Varying a minibinder against peptide methionine sulfoxide reductase

The target is a sequence from an alphaproteobacterial peptide methionine sulfoxide reductase: MTKADELSAFLDILGKLPNGFVRGSYGGSAYGVTIDRSTGCTRLFARELGGRDIVSFNLYRTPVGEVHLRPCEMSSAKVIDFVRGFSADSAGAIPVAE

The starting design is a minibinder of 82 residues: SEREKMLRIVRRVIRELKERYRVKGILIGLVLDDDGELIIQVMAYDQEDNNVGVSVEVPFELEEDEIVNKVVREVIEEFRRQ

Structure prediction before any mutation:
């Protein structure tokens, strides 16, 4: 898979994940993932349940369609690999948003 | 009931964060698993639109006050690391 294909898959999968809190797995470990979408910005925070791993990033989309990935103290490769490899559980959490 | 305790926790965390720390927005997810572990995941925004995320895993039978205080403290400590 090329780098452009990896980015495309990342964006496609990210866009299909539900807003709010969802449980799933990555690399054989359980993760809790929170996704918030607003105009021009998608924010993701994920935590390994029972472990120490964290995935966190903001994704900005400009009005002309440019995409800017901003990981929080981690590499772009890490967050792309996480989203591409994350499998959401079929039963979602009950979201509470304010 | 379990649902009632979970709802009280959510309401109290939101109240504490909005009143004490003037957060702009809060997203909270709760899951109670089959083993009685409560997972609370918070994404919070400050007035400058910086965000933090925390995840707290505790036994559900822990006192409600302890759960709320732990979650609130962790969110605030995470903002302070900014």

The site lies mostly on the target's strands, where the aromatic F21 and F45 sit among T34, D36 and the arginines R23, R43 and R47. The binder meets it with L27 and V31 on its first strand, Q41, M43 and Y45 on its second, and N51, S55 and E57 on its third. All structures and outcomes here are computed predictions, not laboratory measurements. Each variant is compared with the parent, the best design up to that point.

M43R is predicted to be very harmful. The binder's methionine, on the second strand, rests against the target's T34, R43, L44 and F45, and with arginine there the binder cannot be placed reliably. A positive charge probably fits poorly in a partly nonpolar patch beside the target's own arginine.

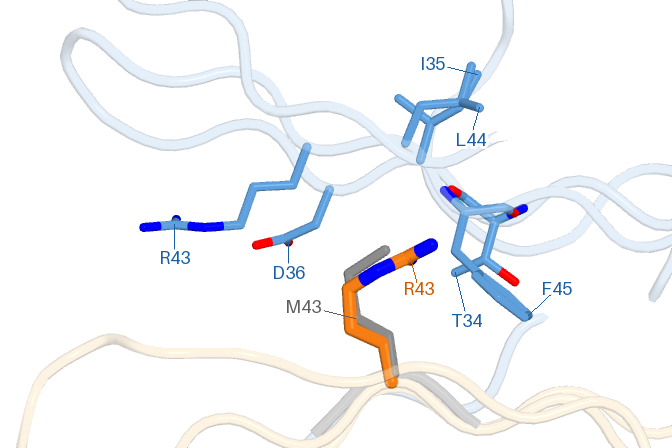
M43R laid onto the parent's pose, with the old side chain in gray, the new one in orange and target residues including T34, R43 and F45 in blue. These views use one predicted model apiece and draw its polar contacts as dashes; a bond that most other predictions lack is treated as absent in the text.

With M43L, the modelled interface also deteriorates sharply. Leucine is uncharged and nonpolar, yet no dependable complex emerges. This suggests that the patch around the target's T34 and F45 selects for shape too, preferring a slender, flexible methionine to a branched side chain.

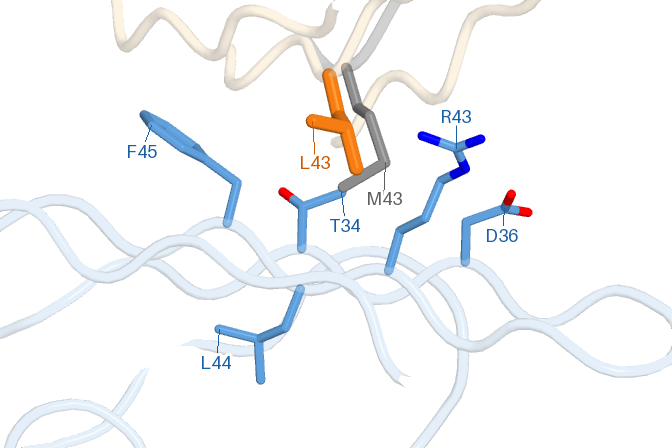
M43L beside the target's T34, D36, R43, L44 and F45.

I26V+S55R+E57M is computed to be strongly unfavorable. In the parent, I26 has no lasting target contact, S55 lies against the target's R47, and E57 hydrogen bonds to the backbone of the target's G50. The variant has no convincing placement. Repulsion between the new arginine and R47 is plausible, but the three effects cannot be separated.

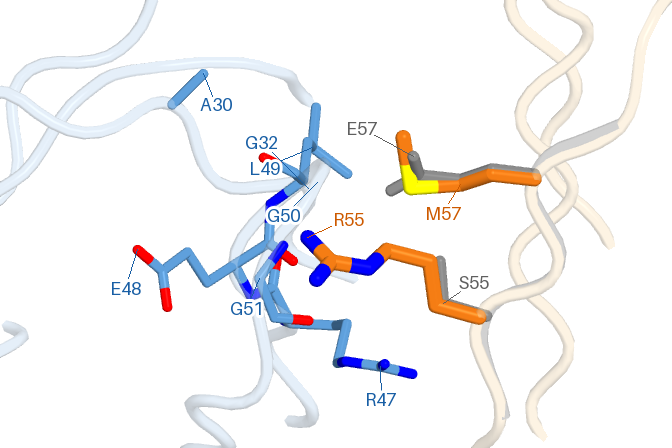
S55R and E57M laid onto the parent's pose, near the target's R47, E48 and G50.

V10A improves the modelled interface greatly. Valine on the binder's first helix makes no consistent contact, whereas alanine nestles against the target's V96. The binder's R3 and M6 also gain contact with the target's I94, and its I26 forms a backbone hydrogen bond with the target's E98. The smaller side chain seems to make room for the target's C-terminal strand. This variant becomes the parent.

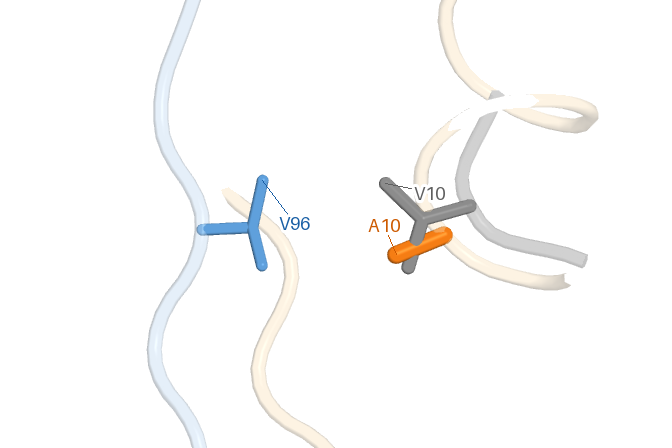
V10A next to the target's V96.

A10E is predicted to do severe harm. The alanine that touches the target's V96 gives way to a longer, charged side chain, and the binder's position becomes uncertain. Together with the valine result, this points to a tight, nonpolar space.

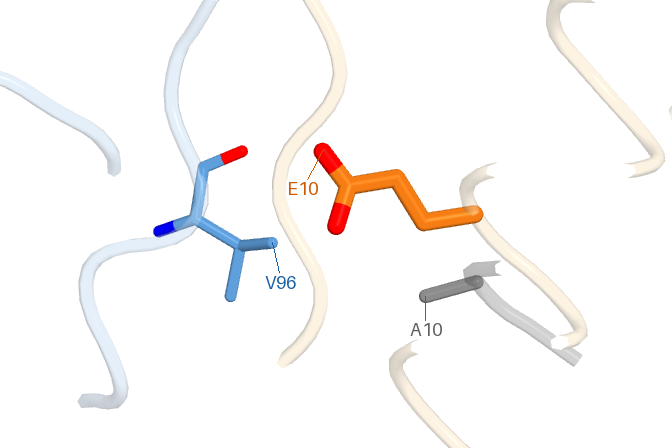
A10E with the target's V96.

I26V+I28L+D33E is computed to be favorable. On the binder's first strand, positions 26 and 28 keep their backbone hydrogen bonds to the target's E98 and V96. The binder's D33 only grazes the target's R23, while the longer glutamate forms a salt bridge with it. That is an appealing explanation, though no variant isolates it. All three mutations are carried forward.

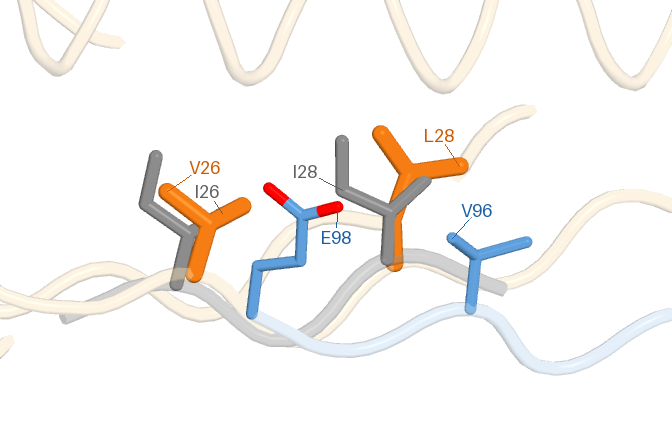
I26V and I28L alongside the target's V96 and E98.

Q41F makes the modelled interface deteriorate badly. Glutamine on the binder's second strand fits against the target's F21, G32 and F45, and hydrogen bonds to T34 and the backbones of G32 and F45. Phenylalanine keeps the packing and extends it to the target's R47 and L49, but cannot make those bonds. Elsewhere, the binder's S55 gains a hydrogen bond to R47, while its V31 and E57 lose the target's A93 and G50, respectively. A bulky ring apparently cannot stand in for a well-fitted amide.

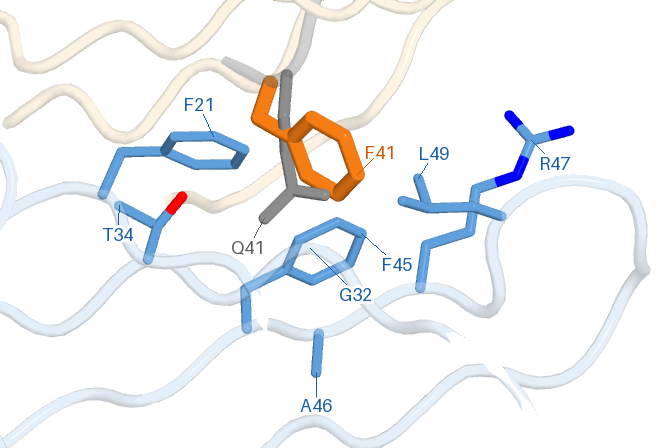
Q41F among the target's F21, G32, T34, F45, R47 and L49.

E57P is predicted to be harmless, with no gain either, so the parent stays. Proline on the binder's third strand gives up the hydrogen bond to the target's G50 and makes no regular contact in return. That bond therefore appears to contribute little.

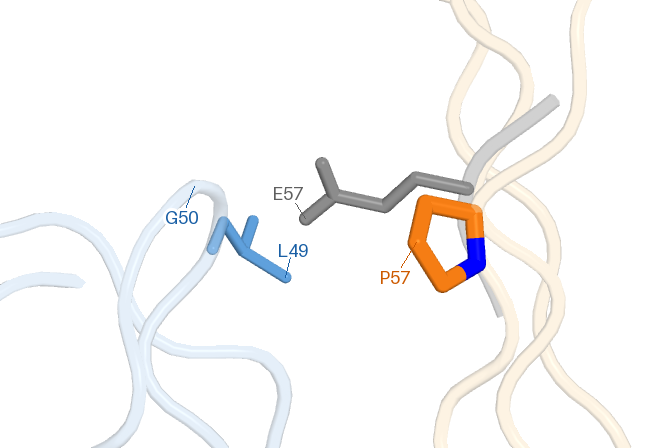
E57P near the target's L49 and G50.

V31E is computed to be unfavorable. Valine on the first strand sits snugly against the target's F21, R23 and A93, while glutamate only brushes them and forms no salt bridge with the arginine. A new contact between the binder's L27 and the target's A97 does not compensate. Compact nonpolar packing seems to matter here.

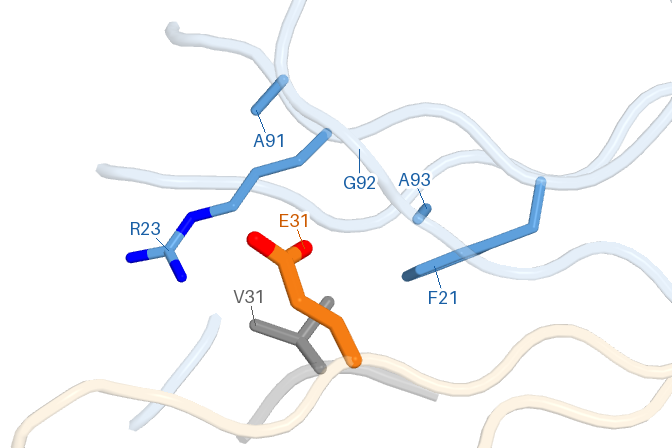
V31E facing the target's F21, R23 and A93.

L32F leaves the modelled interface about as good as before and is not kept. Leucine at this first-strand position hardly reaches the target's G92, and phenylalanine finds no stable partner, so there is probably little to gain or lose.

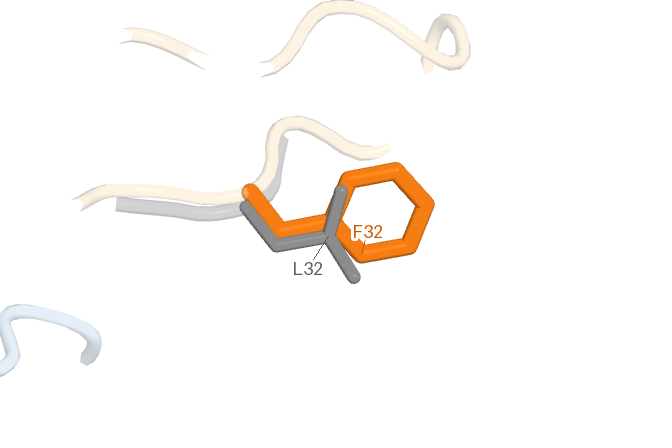
L32F, with no target residue close enough to be drawn.

L27F+Y45R+E57K is predicted to be highly harmful. At binder position 27, phenylalanine adds the target's G20 and A97 to leucine's contacts with T34 and D36. The parent's Y45 only skims the target's D36 and R43, and arginine there forms a salt bridge with the first but sits near the like charge of the second. Lysine at 57 loses the bond to the target's G50. The binder's Q41 also loses its hydrogen bonds to the target's T34 and F45, and its M43 shifts from the target's L44 to D36. This disturbance may outweigh the additions, though no single mutation can be blamed.

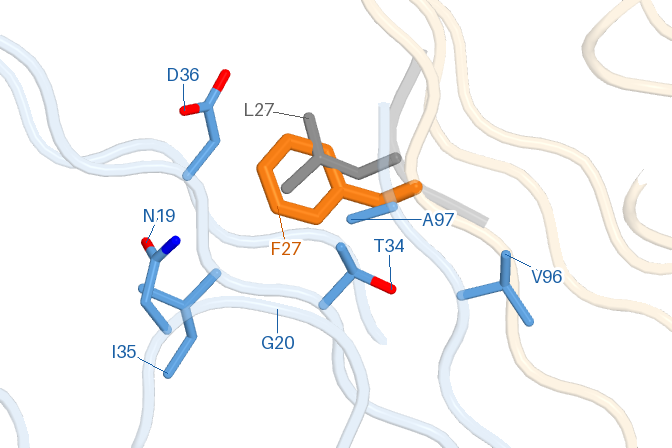
L27F with the target's G20, T34, D36 and A97.

With V31R, the modelled interface deteriorates severely. Valine's fit against the target's F21, R23 and A93 gives way to no trustworthy arrangement at all. Both charges tried here fare worse than valine, and arginine may suffer more because it is larger and meets the positive R23.

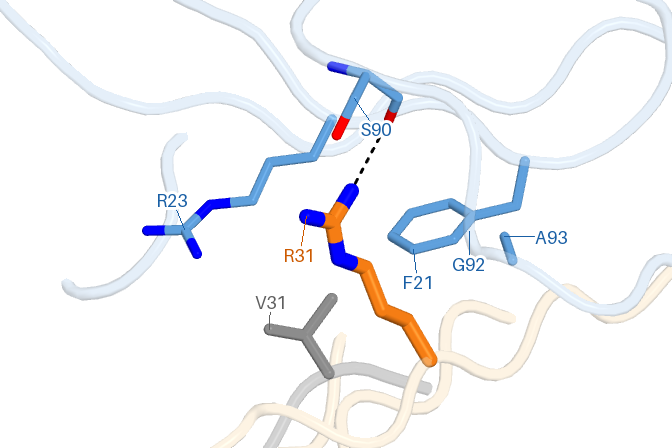
V31R beside the target's F21, R23 and A93.

G25K is predicted to be helpful. Glycine on the binder's first strand has only a glancing contact with the target's E98, whereas lysine reaches the target's D36 and forms a salt bridge. The gain likely comes from supplying a complementary charge where there was no side chain. This variant is the new parent.

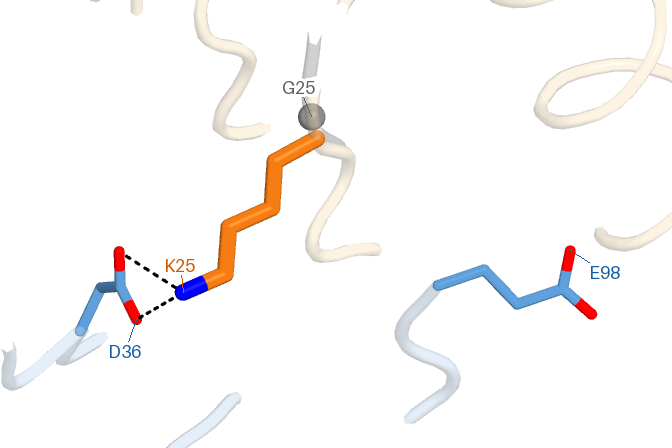
G25K with the target's D36 and E98.

L30K+E33D+Q41N is computed to be very unfavorable. In the parent, L30 leans on the target's I94 and pairs with its backbone, E33 bridges to the target's R23, and Q41 bonds to the target's G32, T34 and F45. The variant cannot be positioned with any certainty. It puts a charge into a nonpolar contact and shortens two polar side chains, and any of these could be responsible.

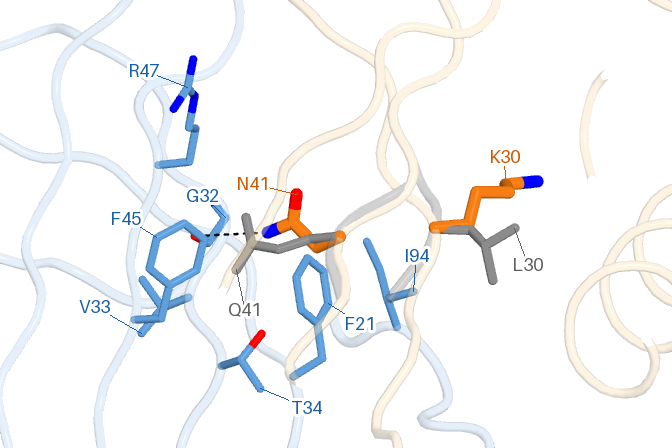
Q41N and L30K with the target's F21, G32, T34, F45 and I94.

V26Y is predicted to be neutral and is not adopted. The first-strand backbone bond to the target's E98 persists, and the ring adds packing against that residue. The binder's L28 gains side-chain contact with the target's V96 as its I14 loses it, and its K18 loses a hydrogen bond to E98. The gains and losses may simply cancel.

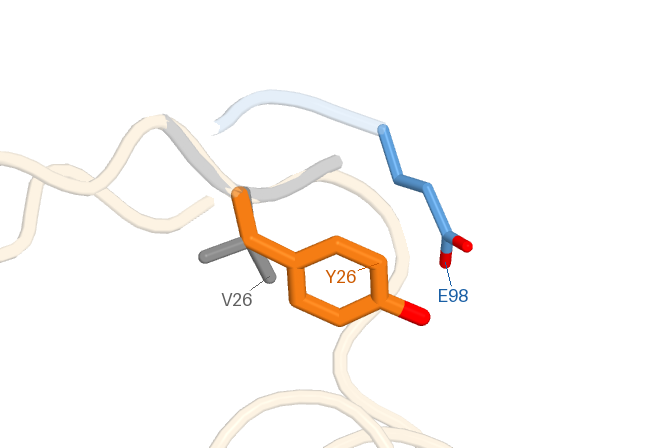
V26Y next to the target's E98.

L28A makes no appreciable difference to the modelled interface, and leucine stays. Both residues hydrogen bond to the target's V96 through the backbone, which probably explains why this first-strand position tolerates a much smaller side chain.

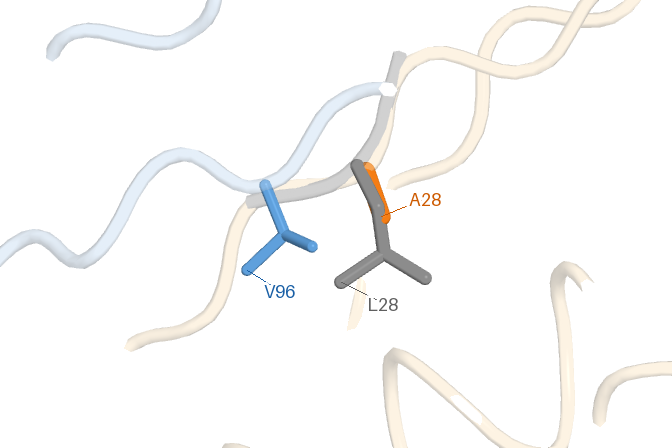
L28A opposite the target's V96.

G53F is computed to be neutral, leaving the parent in place. Glycine on the third strand scarcely meets the target's F45, while phenylalanine lies against both F45 and R47. The binder's V31 gains contact with the target's L49, and its Y45 a hydrogen bond to the target's R43, but its Q41 loses its hydrogen bonds. New contacts may offset that loss, so those bonds are perhaps not the whole reason glutamine is preferred.

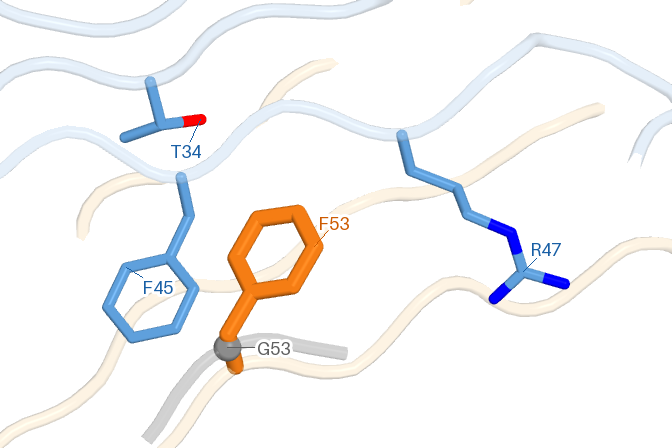
G53F near the target's T34, F45 and R47.

I39V is predicted to be harmless but no help, and is not carried forward. Either side chain on the binder's second strand touches the target's L49, so isoleucine's extra carbon seems unnecessary.

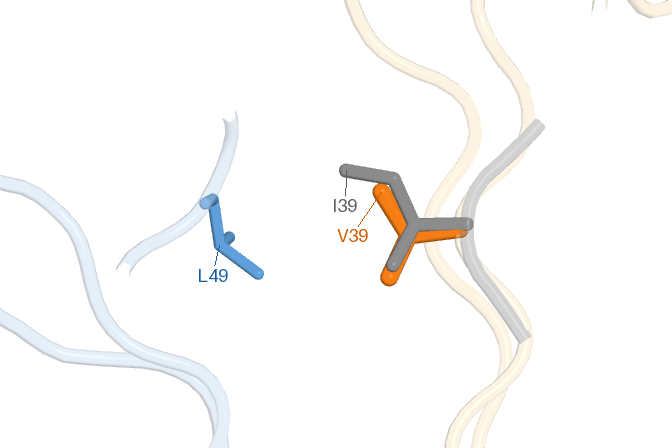
I39V beside the target's L49.

The best design overall is the start with V10A+G25K+I26V+I28L+D33E, and its interface is confidently modelled and greatly improved: SEREKMLRIARRVIRELKERYRVKKVLLGLVLEDDGELIIQVMAYDQEDNNVGVSVEVPFELEEDEIVNKVVREVIEEFRRQ

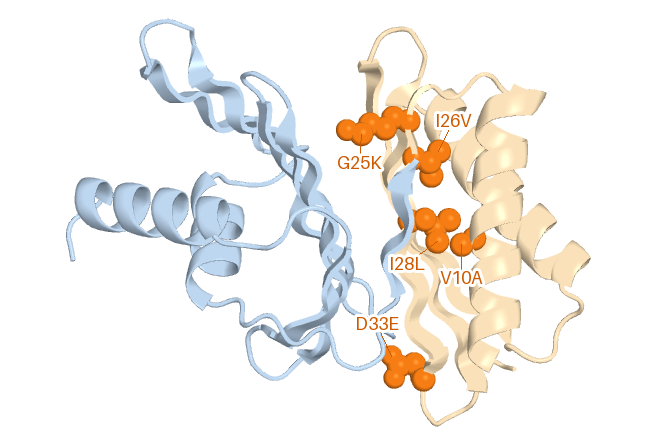
The final complex, with the target in pale blue, the binder in pale orange and the side chains that differ from the start as orange spheres.

The predictions favor a binder that covers the target's sheet around F21, T34 and F45 while also holding its C-terminal strand. On the sheet, they prefer glutamine at binder position 41, flexible methionine at 43 and a compact nonpolar residue such as valine at 31. Along the target's I94 to E98, they favor backbone pairing through binder positions 26, 28 and 30, supported by a first helix with a small alanine at 10. Long, complementary charges suit the flanks: lysine at 25 for the target's D36 and, less certainly, glutamate at 33 for its R23.

Binder positions 26, 28, 32, 39, 53 and 57 each tolerate the single mutation tried, and extra aromatic bulk brings no predicted gain. The changes to avoid, by these predictions, are a larger side chain at 10, either charge at 31, a ring at 41, and leucine or arginine at 43.